# Mutations at the interface of a three-helix minibinder and an acyl carrier protein

The target is an acyl carrier protein from an unclassified Streptomyces.

Target sequence: MTAQTAIDELIGRFARNSGRGTAPTEFADSEALVADLGFDSLDLVEFLAQIEEAWGFTIPDEDFTLDTFATVGAVRTYINARI

Starting design: SERRRRIERIERAADERLRAIRRDYIRSKSPERRRALIREYRRILEEGLAAIAALRGYSESRRRSFKRMLFAAFLAVVARKLAERAADDDDDDD

In silico complex, binder last:
């Protein structure tokens, strides 16, 4: 399973507007997690915690900004830079 | 795990309320009601984050960073939704 496939699967668990469920879904880089995919506000907290757990790194407090995690593309970039 | 399930229950309960507030904010035309909705949004967000931080052991710094990020996300979503409504209204004349 590719890193991008694993990232997409995790996004899909939280994406309420694109058919919620456990099945992997391809997402465009430009899709906003909250505005386009429908992540709930506190879902972002759990989503980021699951990223740390899944890939074994700790997100520094200064990186918790909307710009860092606003879109699918931003999330993919962040994770890939650290694995 | 039991801690993860407790966190998920807190998030679900808070997010149901936060989602309803966001919907009401977008639908409201009253600046007074919108200000009240923002105060309630901040209150529920802070309560949920405090509970989650206690369970996950987050520092004050991490909790504050999440609070800033999540409120910025709320404002961005609302601004986008309101802009979409304004654009749809303008398109009626085509």
């Amino acid at each position: 399973m590719t890193a991008q496939t694993a990232i997409d699967e995790l996004i899909g668990r939280f994406a309420r507007n694109s058919g919620r469920g456990t099945a992997p879904t391809e997402f465009a880089d430009s899709e906003a997690l909250v505005a386009d995919l429908g992540f709930d506000s506190l879902d972002l907290v759990e989503f980021l915690a699951q990223i740390e757990e899944a890939w074994g790194f700790t997100i520094p407090d200064e990186d918790f900004t909307l710009d860092t995690f606003a879109t699918v593309g931003a999330v993919r970039t962040y994770i890939n830079a650290r694995i | 795990s039991e801690r993860r399930r407790r966190i998920e229950r807190i998030e679900r309960a808070a997010d149901e309320r936060l989602r309803a507030i966001r919907r009401d904010y977008i639908r409201s035309k009253s600046p007074e009601r919108r200000r009240a909705l923002i105060r309630e949004y901040r209150r529920i967000l802070e309560e949920g984050l405090a509970a989650i931080a206690a369970l996950r052991g987050y520092s004050e710094s991490r909790r504050r960073s999440f609070k800033r990020m999540l409120f910025a996300a709320f404002l961005a979503v609302v601004a986008r939704k309101l802009a979409e409504r304004a654009a749809d209204d303008d398109d009626d004349d085509d």

All structures here are predicted, and whether a mutation strengthens, weakens or preserves binding is likewise computed, not measured.

## 1. Arg4His + Leu70Thr

The first reference is the starting design. Combining Arg4His in helix 1 with Leu70Thr in helix 3 gives a mutant with far lower predicted affinity, so the reference stays. In the reference, binder Arg4 forms a salt bridge with target Glu53 but lies near the like-charged target Arg13, while binder Leu70 packs against target Ser41 and Leu44. The mutant has no reliably predicted placement on the target, so no new contacts can be read. Threonine is smaller and more polar than leucine, which probably suits this greasy contact less well, but the pair does not show which mutation matters.

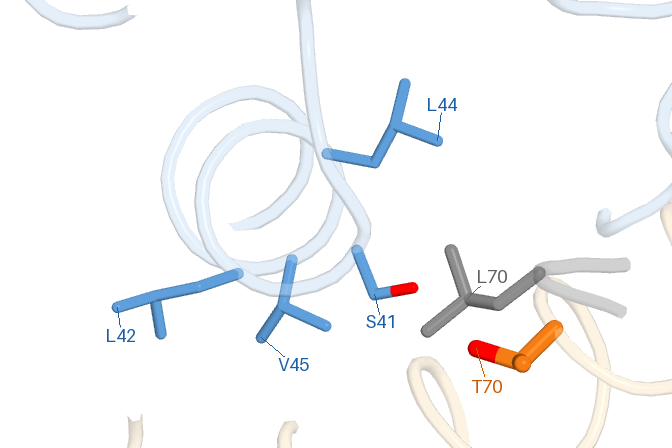
Close-up of Leu70Thr near target Ser41, Leu42, Leu44 and Val45, with the old side chain in gray, the new one in orange and the target's residues in blue. Only one of the repeated predictions is pictured each time, with dashes for its possible hydrogen bonds; a bond that most other predictions lack is treated as absent in the text.

## 2. Leu70Ser

Leu70Ser, tested alone, makes predicted affinity far lower, and the reference is unchanged. The leucine in binder helix 3 again loses its packing on target Ser41 and Leu44, and the model cannot settle on a dependable bound arrangement. Here the effect belongs to one position. The likely reason is that serine, small and polar, cannot replace the hydrophobic surface that leucine offers to target Leu44.

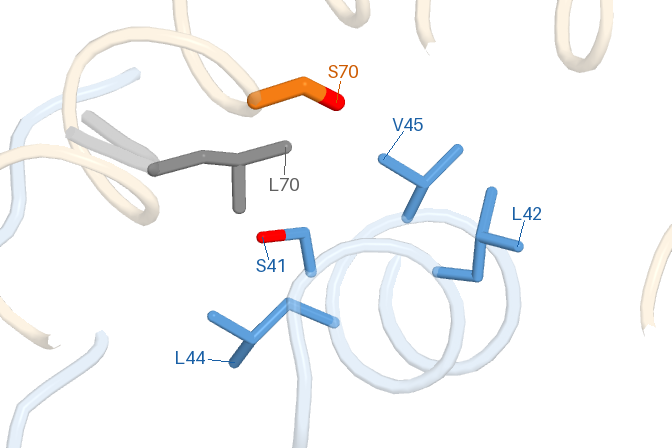
Close-up of Leu70Ser near target Ser41, Leu42, Leu44 and Val45.

## 3. Glu11Val

With Glu11Val in helix 1, predicted affinity is far lower; the reference is kept. Binder Glu11 packs on target Leu42 but sits close to target Asp43 and Glu46, which carry the same negative charge. Removing that charge might look favorable, yet the mutant's bound pose is not predicted with confidence. The contacts do not explain the size of this loss.

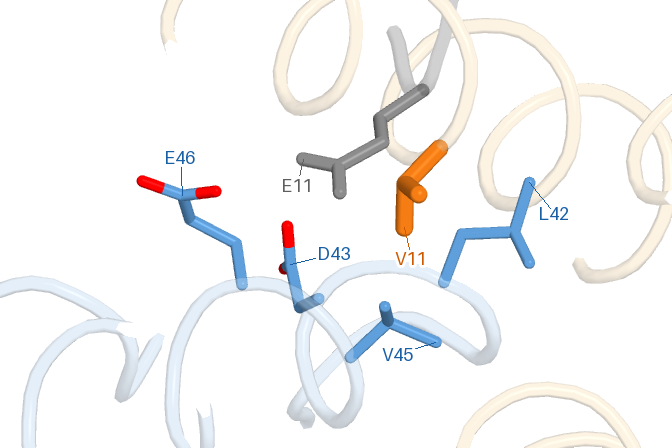
Close-up of Glu11Val, laid onto the earlier design's pose, near target Leu42, Asp43, Val45 and Glu46.

## 4. Leu45Trp + Ile52Val + Arg62Ala

This triple mutant, with Leu45Trp and Ile52Val in helix 2 and Arg62Ala in helix 3, has far lower predicted affinity and does not replace the reference. Binder Leu45 and Ile52 both pack on target Leu42. Binder Arg62 does much more: it forms salt bridges with target Glu52 and Asp61, its side chain hydrogen-bonds to the backbone of Ile59, its own backbone hydrogen-bonds to Asp61, and it packs on Phe64. The mutant yields no dependable pose. Alanine cannot form the salt bridges, a plausible contributor, though the three mutations are not separated.

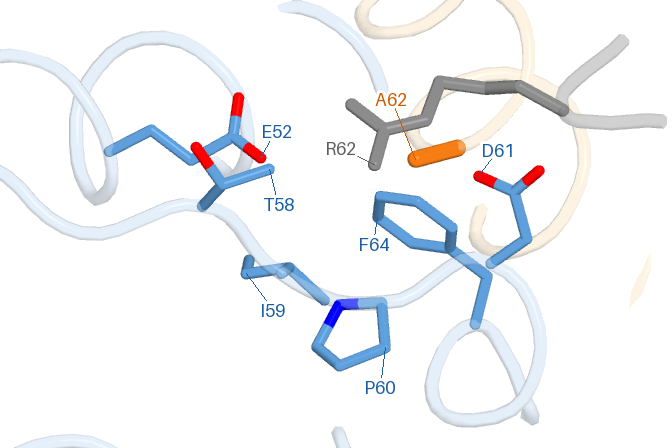
Close-up of Arg62Ala, laid onto the earlier design's pose, near target Glu52, Thr58, Ile59, Pro60, Asp61 and Phe64.

## 5. Asp15Glu + Arg56Asn

Asp15Glu in helix 1 and Arg56Asn in helix 2 together bring predicted affinity far down, leaving the reference in place. Binder Asp15 packs on target Asp40 and Leu42, and its side chain hydrogen-bonds to the backbone of Ser41, Leu42 and Asp43, despite the like charges of Asp40 and Asp43. Binder Arg56 forms a salt bridge with target Glu46. No trustworthy placement is predicted for the mutant. Glutamate keeps the unfavorable charge and asparagine gives up the favorable one, so either change could plausibly hurt.

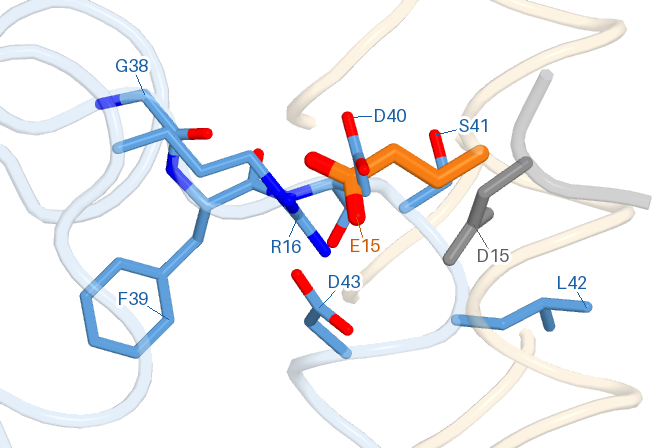
Close-up of Asp15Glu, laid onto the earlier design's pose, near target Arg16, Gly38, Phe39, Asp40, Ser41, Leu42 and Asp43.

## 6. Arg4Gln + Asp15Asn

For Arg4Gln + Asp15Asn, both in helix 1, predicted affinity is higher, and this mutant becomes the reference. Binder Gln4 exchanges the salt bridge with target Glu53 for a hydrogen bond to Glu46. Binder Asn15 still packs on target Asp40 and Leu42 and bonds to the backbone of Leu42, and it now hydrogen-bonds to Asp43. Elsewhere, binder Leu45 loses its packing on Leu42. A neutral asparagine probably sits more easily than aspartate beside two target aspartates, but the gain belongs to the pair.

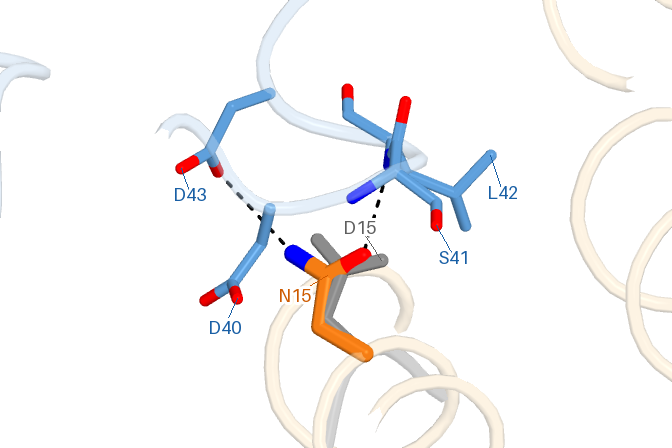
Close-up of Asp15Asn near target Asp40, Ser41, Leu42 and Asp43.

## 7. Glu11Ile + Phe66Leu + Val77Ala

Joining Glu11Ile in helix 1 to Phe66Leu and Val77Ala in helix 3 gives higher predicted affinity, and the triple mutant is the new reference. Binder Ile11 keeps the packing on target Leu42 and Glu46 without the like charge near Glu46. Leu66 retains its predecessor's contacts with target Val45 and Phe64, whereas Ala77 keeps Val34 but loses Ala35. In helix 2, Leu45 regains Leu42, Leu49 shifts from Leu42 to Val45, and Arg56 also packs on Ala49. Relief of charge repulsion at position 11 may help, but no single mutation can be credited.

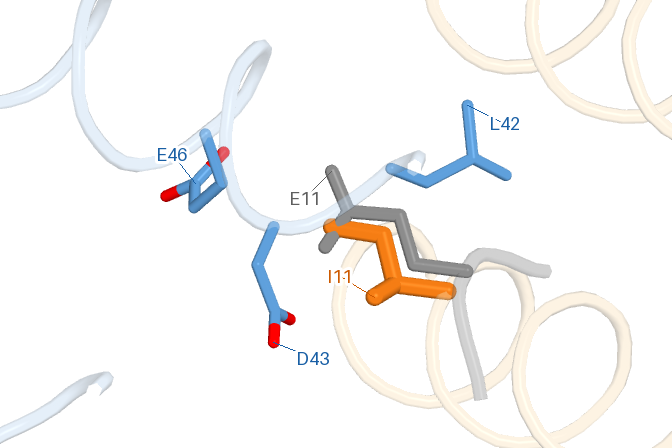
Close-up of Glu11Ile near target Leu42, Asp43 and Glu46.

## 8. Ser61Gly + Ser65Ala + Lys81Glu

Ser61Gly, Ser65Ala and Lys81Glu, all in helix 3, leave predicted affinity about the same, and the reference stays. Binder Ser61 loses its hydrogen bond to target Asp61 when it becomes glycine, which makes only slight contact there. Ala65 gives up the side-chain hydrogen bond to the backbone of Asp61 but still packs on Phe64 and now also on Asp61. Position 81 has no steady target contact before or after. The two serine hydrogen bonds therefore seem to contribute little, or their loss is offset within the set.

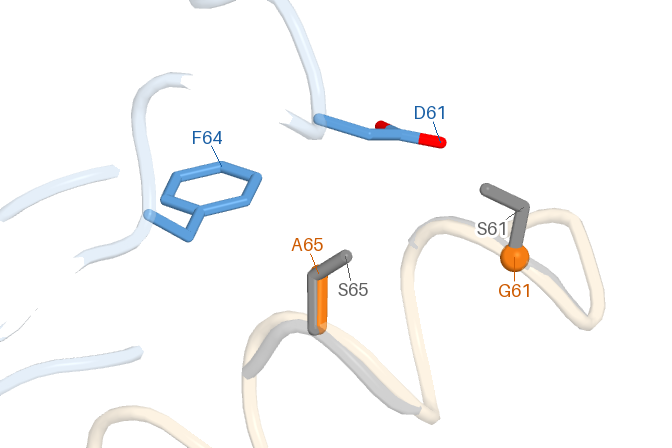
Close-up of Ser65Ala and Ser61Gly near target Asp61 and Phe64.

## 9. Ala72Leu

Ala72Leu in helix 3 produces no real change in predicted affinity, so the reference is retained. Binder Ala72 packs on target Leu66. The larger leucine, perhaps surprisingly, touches it only lightly, and binder Ser65 loses its hydrogen bond to the backbone of Asp61. Added hydrophobic bulk evidently does not guarantee added contact.

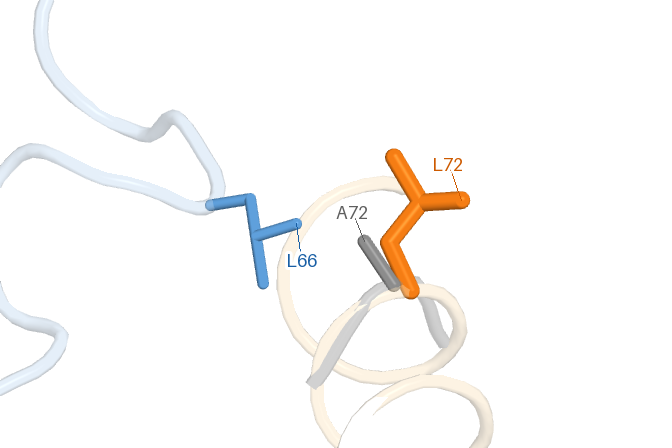
Close-up of Ala72Leu near target Leu66.

## 10. Ile11Ala

Ile11Ala in helix 1 yields higher predicted affinity and becomes the reference. Binder Ile11 packs on target Leu42 and Glu46; Ala11 only grazes Leu42 and Asp43. Meanwhile binder Met69 gains packing on target Leu44, and Leu49 loses Val45. The direct contacts shrink, so they do not explain the improvement. They show only that a large side chain is not needed here.

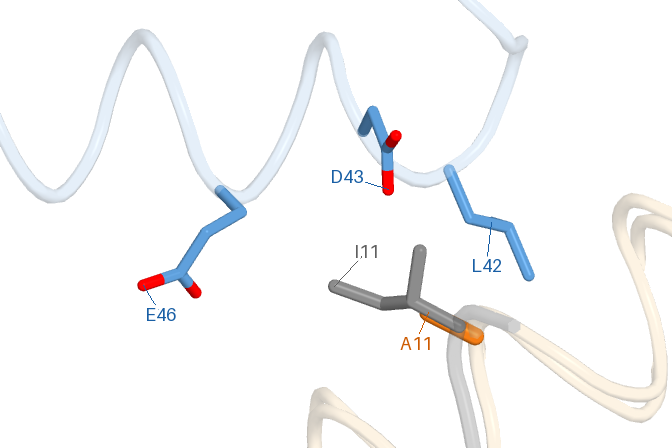
Close-up of Ile11Ala near target Leu42, Asp43 and Glu46.

## 11. Ile7His + Arg19Gln + Leu49Gln

Ile7His and Arg19Gln in helix 1, with Leu49Gln in helix 2, make predicted affinity far lower; the reference stands. His7 actually gains packing on target Val45 and Glu46. Binder Arg19, however, loses its salt bridge with target Asp40 on becoming glutamine, though it also moves out of close contact with the like-charged Arg16. Gln49 loses the light touch on Leu42 and Val45 that leucine had. Nearby, Arg56 loses its salt bridge with Glu46. Fewer charge pairs could account for part of the drop, but the three mutations remain entangled.

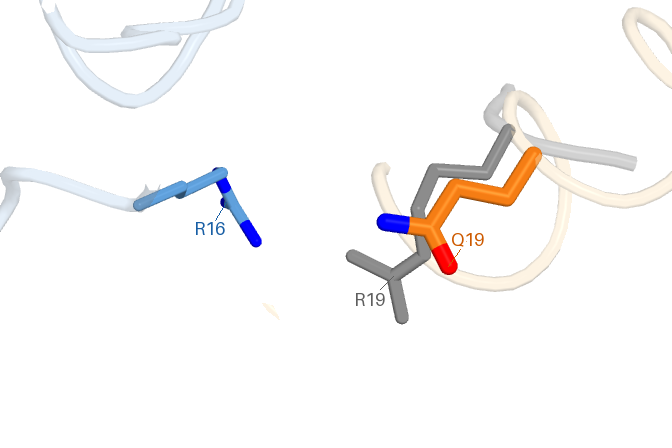
Close-up of Arg19Gln near target Arg16, with the old binder laid onto the new pose.

## 12. Ser61Tyr

Ser61Tyr, at the start of helix 3, is predicted to bind about as well as the reference, which is kept. The serine's hydrogen bond to target Asp61 gives way to packing of the tyrosine against the same residue. Two neighboring bonds to Asp61 also disappear: one from the backbone of binder Arg62, the other from the side chain of Ser65. The new packing may compensate for those losses.

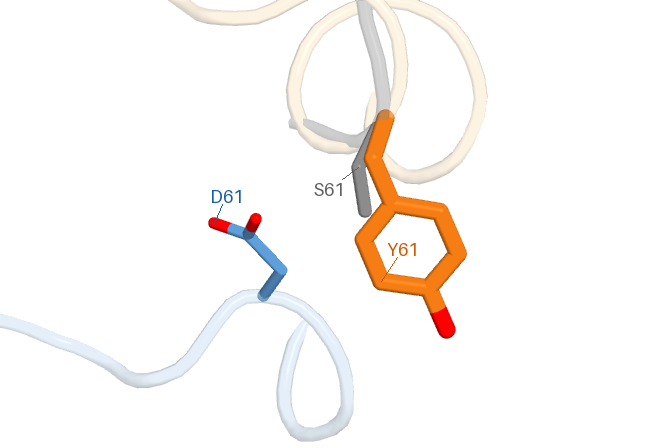
Close-up of Ser61Tyr near target Asp61.

## 13. Ala73Ser

Ala73Ser in helix 3 keeps predicted affinity essentially level, and the reference does not change. Binder Ala73 lightly touches target Val34 and Leu66; Ser73 does the same and adds a glancing contact with Leu44. Binder Ala76 gains packing on Leu66, while Ser65 loses its hydrogen bond to the backbone of Asp61. Alanine and serine are similar in size, which fits the small effect.

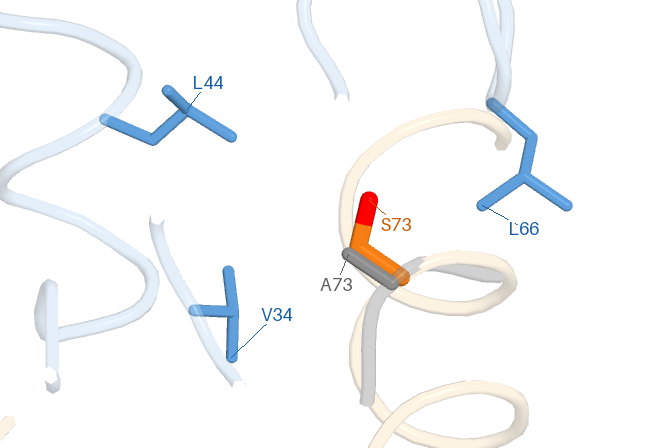
Close-up of Ala73Ser near target Val34, Leu44 and Leu66.

## 14. Arg56Lys + Arg80His

Arg56Lys in helix 2 plus Arg80His in helix 3 gives a mutant of similar predicted affinity, and the reference remains. Lys56 preserves the salt bridge with target Glu46, as expected of another positively charged side chain. Binder Arg80 packs on target Ala35 and pairs with Asp36; His80 makes only faint contact with both. That weakening appears to be tolerated.

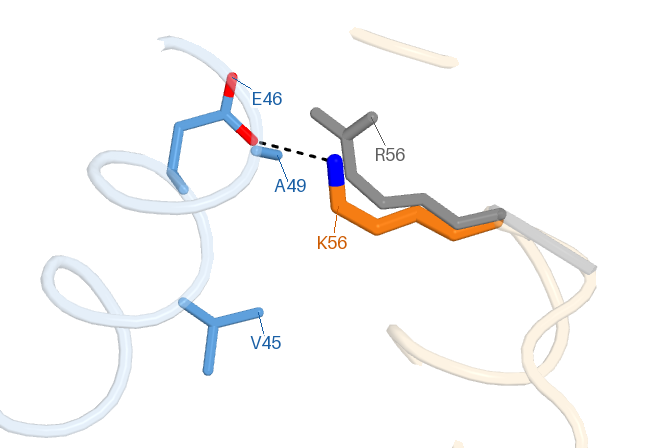
Close-up of Arg56Lys near target Val45, Glu46 and Ala49.

## 15. Asn15Glu + Arg56Phe + Arg62Tyr

With Asn15Glu in helix 1, Arg56Phe in helix 2 and Arg62Tyr in helix 3, predicted affinity is far lower, and the reference is not replaced. Binder Asn15 hydrogen-bonds to target Asp43 and to the backbone of Leu42. Arg56 pairs with Glu46, and Arg62 pairs with Glu52 and Asp61. The mutant's position on the target cannot be predicted confidently. It adds a negative charge and removes two positive ones facing an acidic surface, a likely handicap, though the separate contributions are unknown.

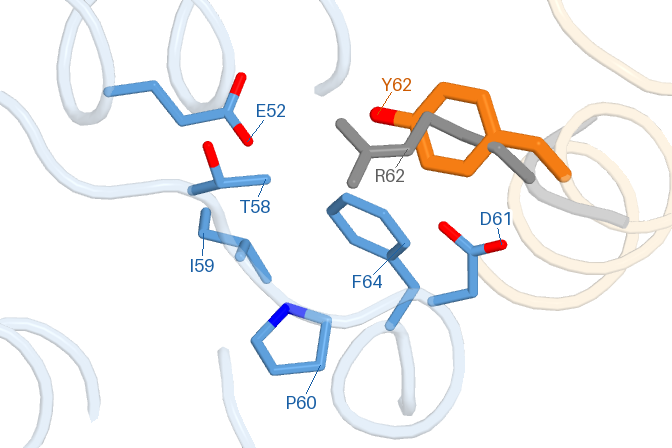
Close-up of Arg62Tyr, laid onto the earlier design's pose, near target Glu52, Thr58, Ile59, Pro60, Asp61 and Phe64.

## 16. Gln4Arg + Arg80Lys + Arg85Lys

Gln4Arg in helix 1, together with Arg80Lys and Arg85Lys in helix 3, leaves predicted affinity roughly equal, so the reference holds. Arg4 trades the hydrogen bond to target Glu46 for a salt bridge with Glu53. Lys80 maintains both the packing on Ala35 and the salt bridge with Asp36, and position 85 has no steady contact in either form. Like-for-like charge at position 80 plausibly explains why its contacts survive.

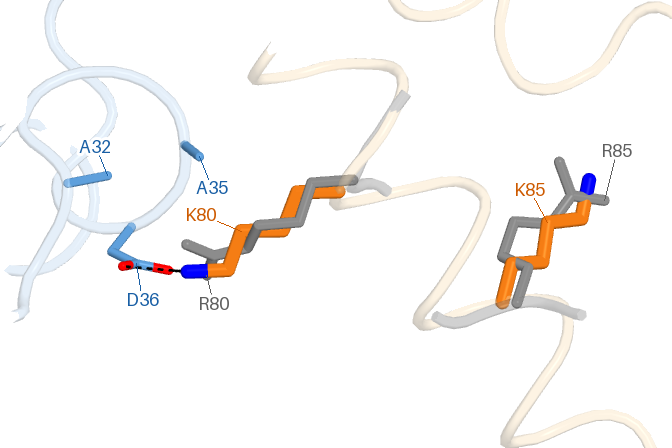
Close-up of Arg80Lys and Arg85Lys near target Ala32, Ala35 and Asp36.

## The best design and what the target favors

The overall best is the mutant formed by Ile11Ala. Relative to the starting design it carries Arg4Gln + Glu11Ala + Asp15Asn + Phe66Leu + Val77Ala, and its predicted affinity is far higher.

Final design: SERQRRIERIARAANERLRAIRRDYIRSKSPERRRALIREYRRILEEGLAAIAALRGYSESRRRSLKRMLFAAFLAAVARKLAERAADDDDDDD

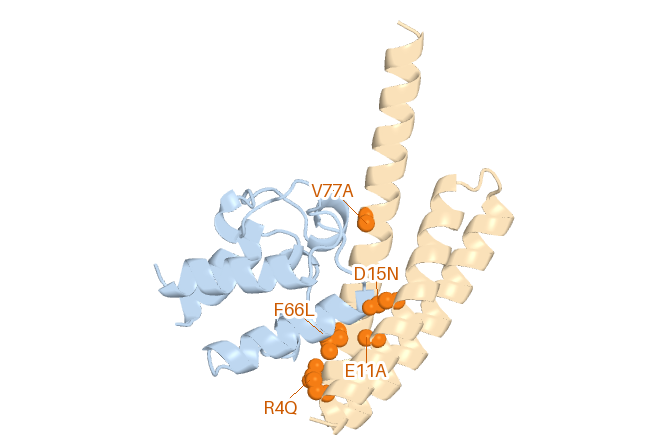
The whole final complex, with the target in pale blue, the binder in pale orange and the side chains that differ from the start as orange spheres.

The predictions favor a binder that joins a hydrophobic center to a positively charged rim. Position 70 is the clearest requirement: it needs a large hydrophobic side chain, since serine alone is enough to lose the predicted pose. Around it, Leu45, Ile52, Leu66 and Met69 supply packing on target residues such as Leu42, Leu44, Val45 and Phe64.

The target's acidic residues call for positive partners. Arg62 faces Glu52 and Asp61, and Arg56 faces Glu46, where lysine also serves. Arg19 faces Asp40. Mutants that remove these charges do far worse, but always alongside other mutations, so each position's own weight is uncertain.

At position 15, near Asp40 and Asp43, neutral asparagine looks better than an acid; glutamate appears only in mutants that do far worse, again in combination. Position 11 favors small alanine, while valine did badly in the starting design for reasons the contacts leave open. Positions 61, 72, 73 and 80 tolerate the changes tried, as does position 4 when it switches between glutamine and arginine.

What to avoid, then, is a polar residue at position 70, extra negative charge facing the acidic patch, and the wholesale loss of the arginines that answer it.